# Design review: a minibinder against a Vibrio fluvialis NlpC/P60 family protein

The target was an NlpC/P60 family protein from Vibrio fluvialis.

Target sequence: MAFFYIYNQWQGVPYQLGGNTKRGVDCSAFVQIAYREAWQQPLPRTTSSQSQVGNAIKYKQAKYGDLVFFKTSRTTQHVGVYLGNKLFMHASTSKGVIISRLDNPYWASKFWQFRRIEDPPVVN

Starting binder sequence: ESFFEEFLSKMNPEQQRYFKSLLRAVDEELGDGADPDTKERAYWQAVSQFFERFKDDFPLSFEDFQ

Predicted starting complex, target first:
Amino acid sequence: MAFFYIYNQWQGVPYQLGGNTKRGVDCSAFVQIAYREAWQQPLPRTTSSQSQVGNAIKYKQAKYGDLVFFKTSRTTQHVGVYLGNKLFMHASTSKGVIISRLDNPYWASKFWQFRRIEDPPVVN
Amino acid sequence: ESFFEEFLSKMNPEQQRYFKSLLRAVDEELGDGADPDTKERAYWQAVSQFFERFKDDFPLSFEDFQ
């Protein structure tokens, strides 16, 4: 529920590498903002750092709110927030903040992992 | 495993090689610089081409596979 509210407030915000505002946002900043606003959970700023937090989750056990990661090239990683039902929200470089499907052939082929934040990185 | 891995697992080795060659050709033609929408469309076209080639040997469409 809370992440759908965040999506509604941010949908269509354009992509901007290094951005973290409604004027432009990158993939890891959008996830960072969503987690902070929805669950009061801080995340690291970069996709690479976010890919290492929490616990790896088996594909079929993914749930609403899990982080989903993709390797879009040998050197480029991408991150979104899983919304259940094969949907994830993310800041797309071409369309800004949108919802996409995990069974889209492109995103399916680039899928890397799910991660779940069971304990906040800064709160024990 | 993942949706993609399950999709591949339903193919025989020749079908897997063909499908992977289609995706590799897309990646080589578009490179890393193409926007995601262009890549999504090209990947759907590769899937469509796979099913066109093997529709009599592979009874499910990509959408029906789910």
């Amino acid at each position: 529920m809370a992440f759908f509210y965040i999506y509604n407030q941010w949908q269509g915000v354009p992509y901007q590498l290094g951005g973290n505002t409604k004027r432009g946002v990158d993939c890891s900043a959008f996830v960072q903002i969503a987690y902070r606003e929805a669950w009061q959970q801080p995340l690291p700023r970069t996709t690479s750092s976010q890919s290492q937090v929490g616990n790896a989750i088996k594909y079929k056990q993914a749930k609403y709110g899990d982080l989903v990661f993709f390797k879009t090239s040998r050197t480029t990683q991408h991150v979104g927030v899983y919304l259940g039902n094969k949907l994830f929200m993310h800041a797309s470089t071409s369309k800004g903040v949108i919802i996409s499907r995990l069974d889209n052939p492109y995103w399916a082929s680039k899928f890397w992992q799910f991660r779940r934040i069971e304990d906040p990185p800064v709160v024990n | 495993e993942s949706f993609f891995e399950e999709f591949l697992s339903k193919m025989n080795p020749e079908q897997q090689r063909y499908f992977k060659s289609l995706l590799r050709a897309v990646d080589e033609e578009l490179g890393d610089g193409a926007d995601p929408d262009t890549k999504e469309r090209a990947y759907w076209q590769a899937v469509s081409q796979f099913f066109e080639r093997f529709k009599d040997d592979f009874p499910l469409s990509f959408e029906d596979f789910q």

Nothing here was measured; every structure and outcome is a computed prediction.

## 1. F3R/Q66R

On this prediction, F3R/Q66R would make binding much weaker. In the starting binder, F3 lay against target Y59 and D103, and the terminal Q66 hydrogen-bonded to D103. The variant could not be placed reliably. Arginine might seem a natural partner for that aspartate, but the pair apparently could not replace the ring and the amide.

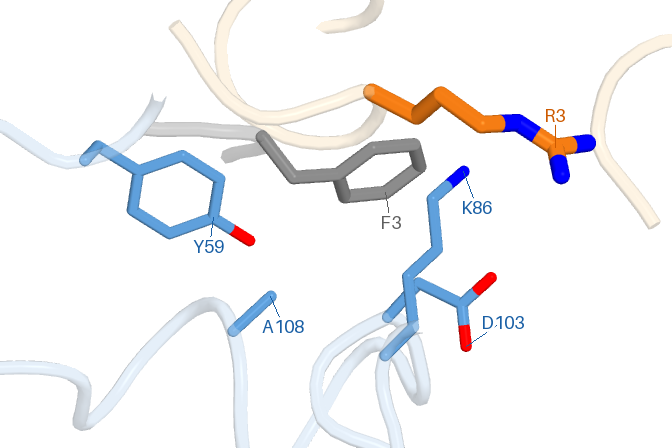
F3R with target Y59, K86, D103 and A108, showing the old side chain in gray, the new in orange and target residues in blue. These views use one predicted model apiece and draw its polar contacts as dashes; only those that persist from model to model count as bonds in the text.

## 2. P36D/F62R/E63L

Relative to the starting design, P36D/F62R/E63L was predicted to bind better, and it was carried forward. In binder helix 3, P36 had only grazed the target, whereas D36 hydrogen-bonded to target S92 and T93 and rested against T93 and W107. A carboxylate suits those hydroxyls, making it the likeliest contributor, though it was not tested alone.

Binder position 62 gave up its contact with target P105, which binder F65 picked up, and position 63 stayed off the interface. Elsewhere in the binder, D37 gained a backbone hydrogen bond to target S94, D32 eased away from S73, and E40 lost its hydrogen bond to N104.

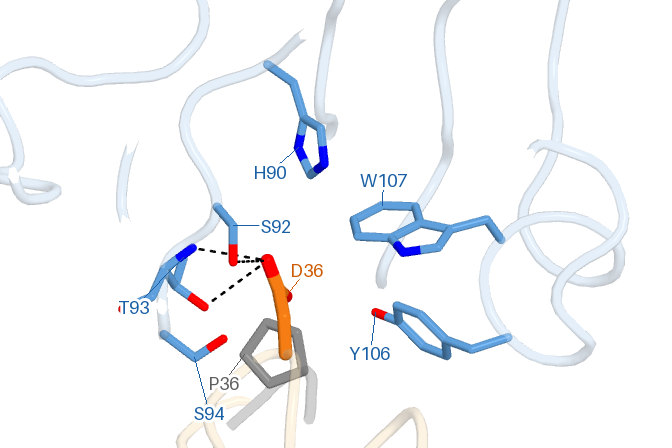
P36D with target S92, T93, S94 and W107.

## 3. E1K/F3Y/E6W

With E1K/F3Y/E6W in the binder, predicted binding went down. Binder F3 had touched target Y59, D103 and A108, but Y3 kept only D103. Positions 1 and 6 lost their faint contacts with target K60, a lysine that may prefer the original glutamates.

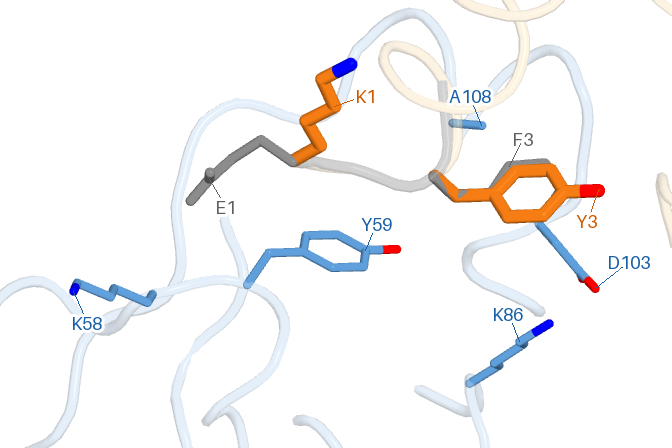
F3Y and E1K with target Y59, D103 and A108.

## 4. E1R/E6Q/E40K

The model estimated that E1R/E6Q/E40K greatly diminished binding. No dependable complex emerged. Binder E40, in helix 3, had hydrogen-bonded to target W107 and lain against N104 and Y106. Lysine cannot accept a hydrogen bond from tryptophan, a plausible cause, although two acids near target K60 were also removed.

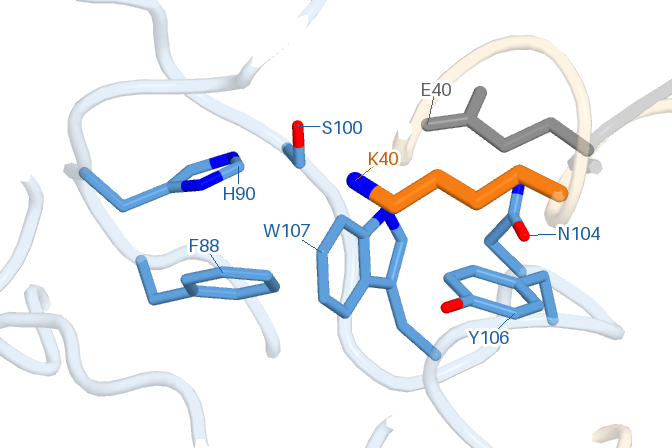
E40K laid onto the earlier pose, with target N104, Y106 and W107.

## 5. Q45A/L60F

The thing to know about Q45A/L60F is that it strengthened the predicted interaction, and both mutations were kept. Neither binder position, 45 in helix 3 or 60 in the terminal loop, held a lasting target contact before or after. The contacts did not explain the gain.

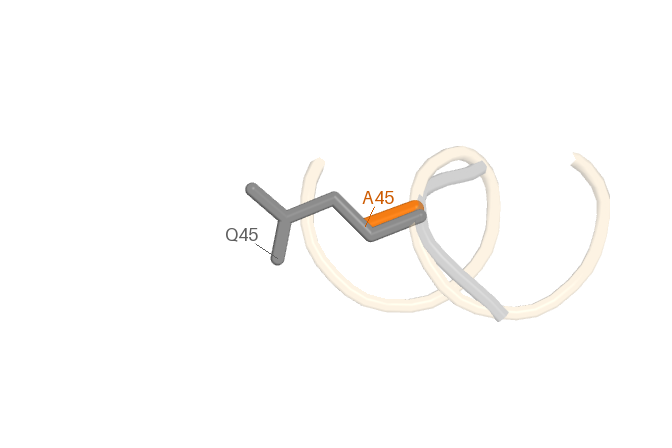
Q45A, with no target residue near enough to draw.

## 6. F3Y/S48R/F58K

As modelled, F3Y/S48R/F58K would make binding weaker. Binder Y3 stayed against target Y59 and D103 but lost A108, while positions 48 and 58 remained off the interface. The added hydroxyl may have fitted poorly, though indirect effects of the two new charges could not be excluded.

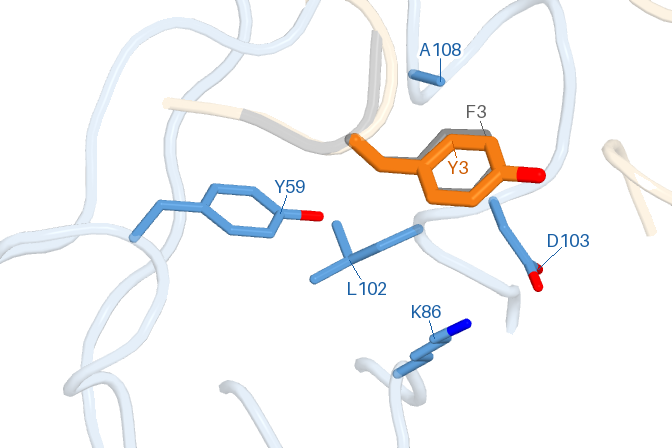
F3Y with target Y59, D103 and A108.

## 7. F3Y/K55P

Relative to the best design so far, F3Y/K55P was expected to bind far worse. Binder Y3 again missed target A108, and binder Q66 lost its packing against target R101 and D103 and its main-chain hydrogen bond with D103. Position 55 made no stable target contact, but proline could have redirected the binder's tail.

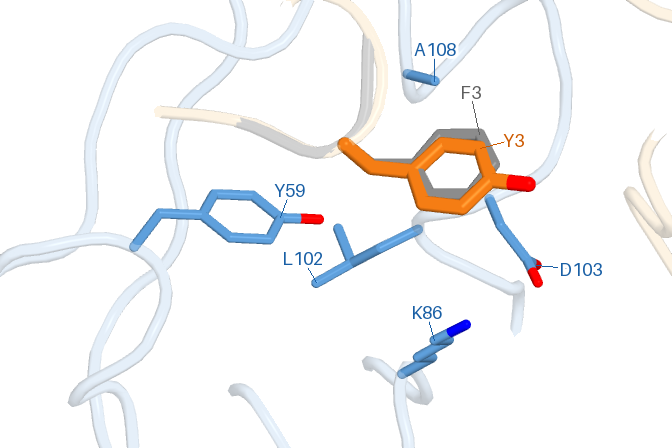
F3Y among target Y59, L102, D103 and A108.

## 8. F3Y/Q49A

When F3Y/Q49A was introduced, computed binding fell sharply. Binder Y3 traded target A108 for K86, binder Q66 stopped resting on target D103, and binder D36 lost its hydrogen bond to target S92. Position 49 lay outside the interface, so suspicion fell mainly on the recurring tyrosine.

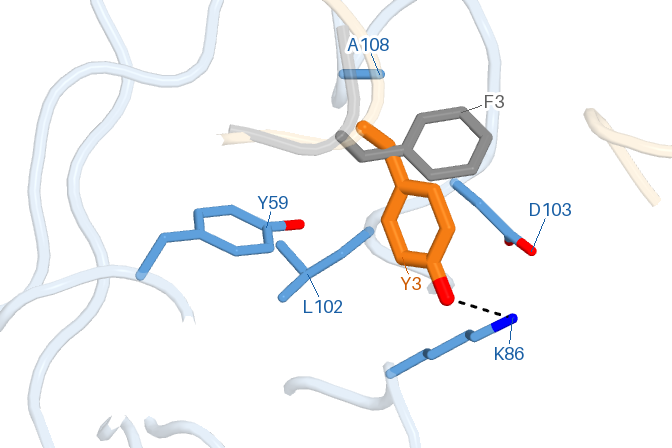
F3Y beside target Y59, K86, D103 and A108.

## 9. E1M/F3Y

By the model's estimate, E1M/F3Y severely diminished binding. Binder M1 brushed target Y59 and K60, as E1 had. Y3 reached target K86 and L102 but not A108, and binder Q66 again let go of target R101 and D103. The F3Y variants with the largest losses all disturbed Q66, suggesting that positions 3 and 66 must fit together around D103.

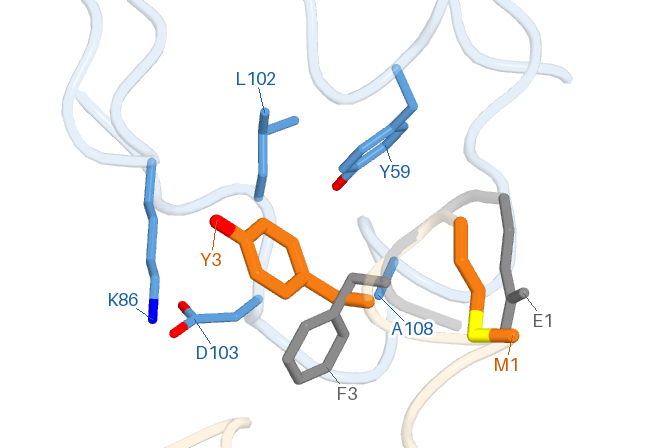
F3Y and E1M with target Y59, K86, L102 and D103.

## 10. D37E/E40P/Y43L

D37E/E40P/Y43L greatly weakened the predicted interaction, leaving no trustworthy arrangement of the two chains. All three positions were contacts in binder helix 3. D37 had formed a salt bridge with target K95, and E40 a hydrogen bond to W107. Y43 had covered target P105, Y106 and S109 while hydrogen-bonding to K110. Proline may also have distorted the helix, and the effects could not be separated.

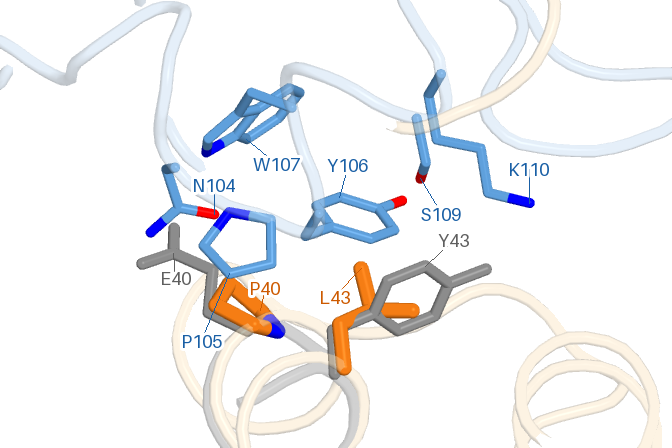
E40P and Y43L laid onto the earlier pose, with target P105, Y106, W107 and K110.

## 11. L23Q/E40R

On this prediction, L23Q/E40R would make binding much weaker. The binder found no convincing position. Its L23, in helix 2, had only skimmed target S109, so replacing the E40 acceptor beside target W107 looked the likelier cause. A polar residue at 23 might also have loosened the binder's own packing.

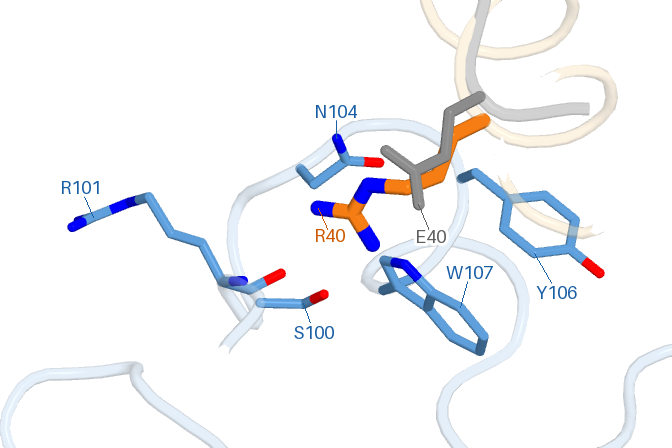
E40R laid onto the earlier pose, with target R101, N104, Y106 and W107.

## 12. E6D/D32S

Compared with the best design so far, E6D/D32S was predicted to bind worse. Binder E6 had lightly touched target K60, and binder D32 had done the same with target S73 and T75. Both shorter replacements lost those contacts, suggesting that reach mattered even at the rim.

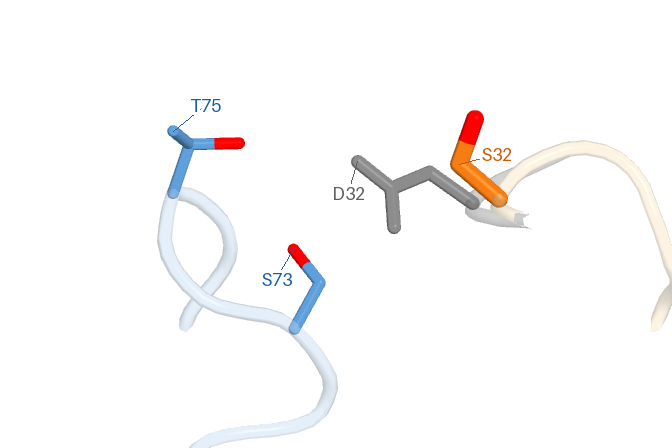
D32S with target S73 and T75.

## 13. E40A/D64A

With E40A/D64A in place, modelled binding dropped steeply, and no reliable complex was found. Binder D64 had made only glancing contact with target D103, whereas E40 had engaged target Y106 and W107. Alanine adds neither bulk nor positive charge, so simply losing the glutamate may have been enough, though E40 was not changed alone.

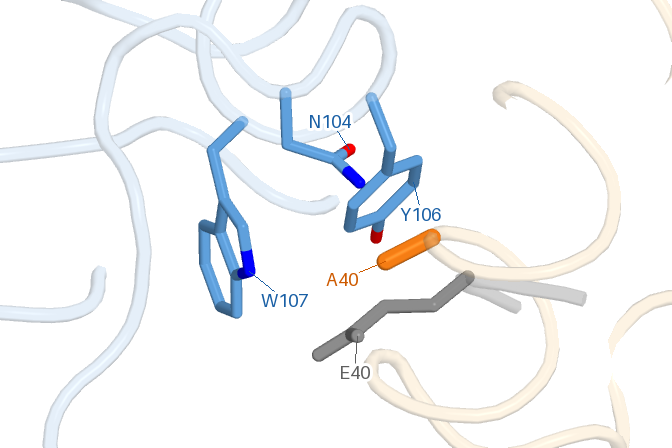
E40A laid onto the earlier pose, with target N104, Y106 and W107.

## 14. F7Q/L23F

The model estimated that F7Q/L23F boosted binding, and it became the best design so far. Binder F23 settled against target S109, which leucine had scarcely reached. Position 7, in helix 1, had no persistent target contact either way. The larger ring at 23 plausibly filled a gap, but F7Q may have contributed.

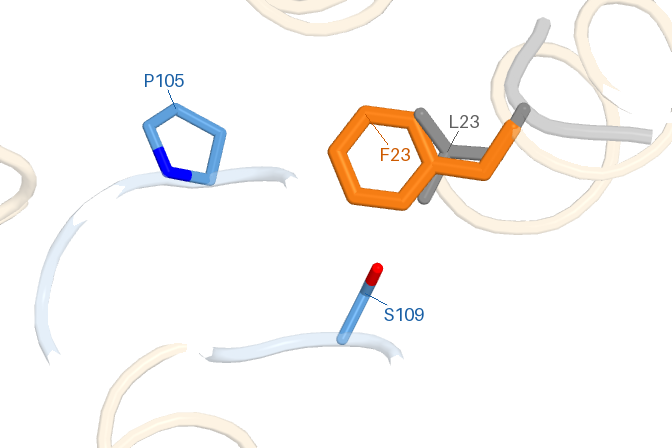
L23F with target P105 and S109.

## 15. F23W/K39E

The main point about F23W/K39E is that it greatly weakened the predicted interaction. Binder W23 added contact with target P105 and a hydrogen bond to S109, and E39 stayed against Y106. Farther away, however, binder S2 lost target Y59, and binder D37 lost its packing and backbone hydrogen bond with target S94. Tryptophan may have wedged the surfaces apart, or the charge reversal may have crowded an already acidic stretch of the binder.

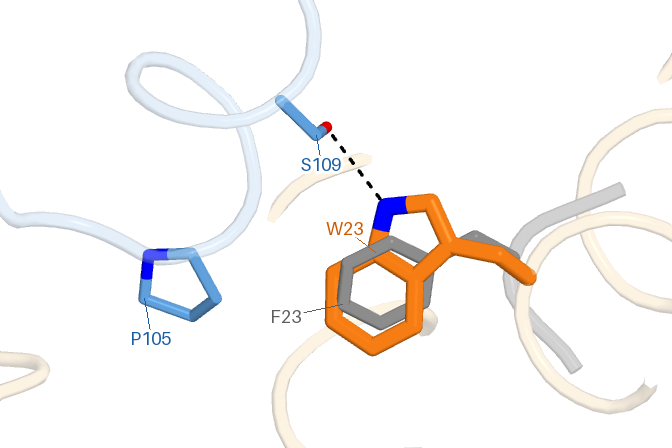
F23W with target P105 and S109.

## 16. E1M/F3L/F65K

As computed, E1M/F3L/F65K would make binding far weaker. The variant had no well-defined placement. Binder E1 had been marginal, but F3 had packed against target Y59, D103 and A108, and F65 against P105. Losing one or both aromatic rings was the likeliest explanation.

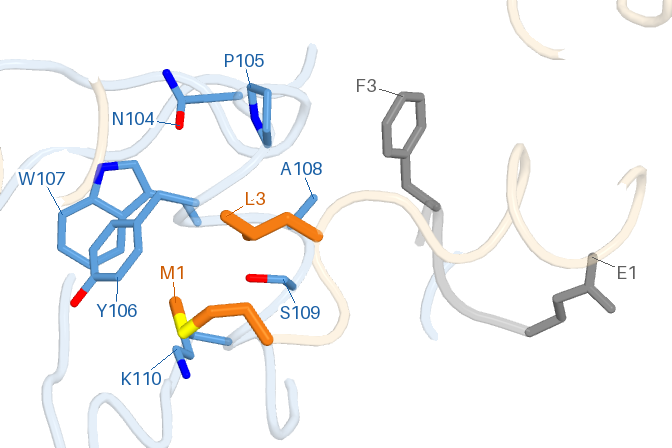
F3L and E1M laid onto the earlier pose, with target P105, A108 and S109.

## The final design and what the target wants

The best design overall was variant 14, carrying F7Q/L23F/P36D/Q45A/L60F/F62R/E63L. It was predicted to bind far better than the start, with a confidently modelled interface.

Final binder sequence: ESFFEEQLSKMNPEQQRYFKSLFRAVDEELGDGADDDTKERAYWAAVSQFFERFKDDFPFSRLDFQ

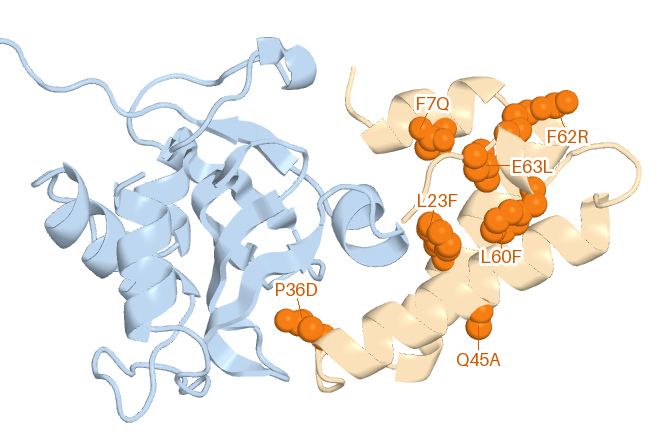
The final complex, with the target pale blue, the binder pale orange and side chains that differ from the start as orange spheres.

The predictions favored an acidic start to binder helix 3: D36 for target S92 and T93, D37 for S94 and K95, and E40 for W107. Every variant that replaced E40 lost a reliable placement, although each carried other mutations.

They also favored aromatic and nonpolar cover for the target helix spanning P105 to K110. Binder Y43, W44, V47 and F65 surrounded P105, binder F4 and F23 met S109, and binder F3 linked Y59, D103 and A108. At the edges, binder E6 and D27 formed salt bridges with target K60 and K110 respectively, and the backbone of binder Q66 paired with that of target D103.

The predictions argued against replacing E40, against tyrosine at position 3, which always lost target A108, and against the F23W/K39E combination. Because mutations always came in groups, these preferences remain inferences. Extra contacts at one position were no sign of progress when established ones elsewhere gave way.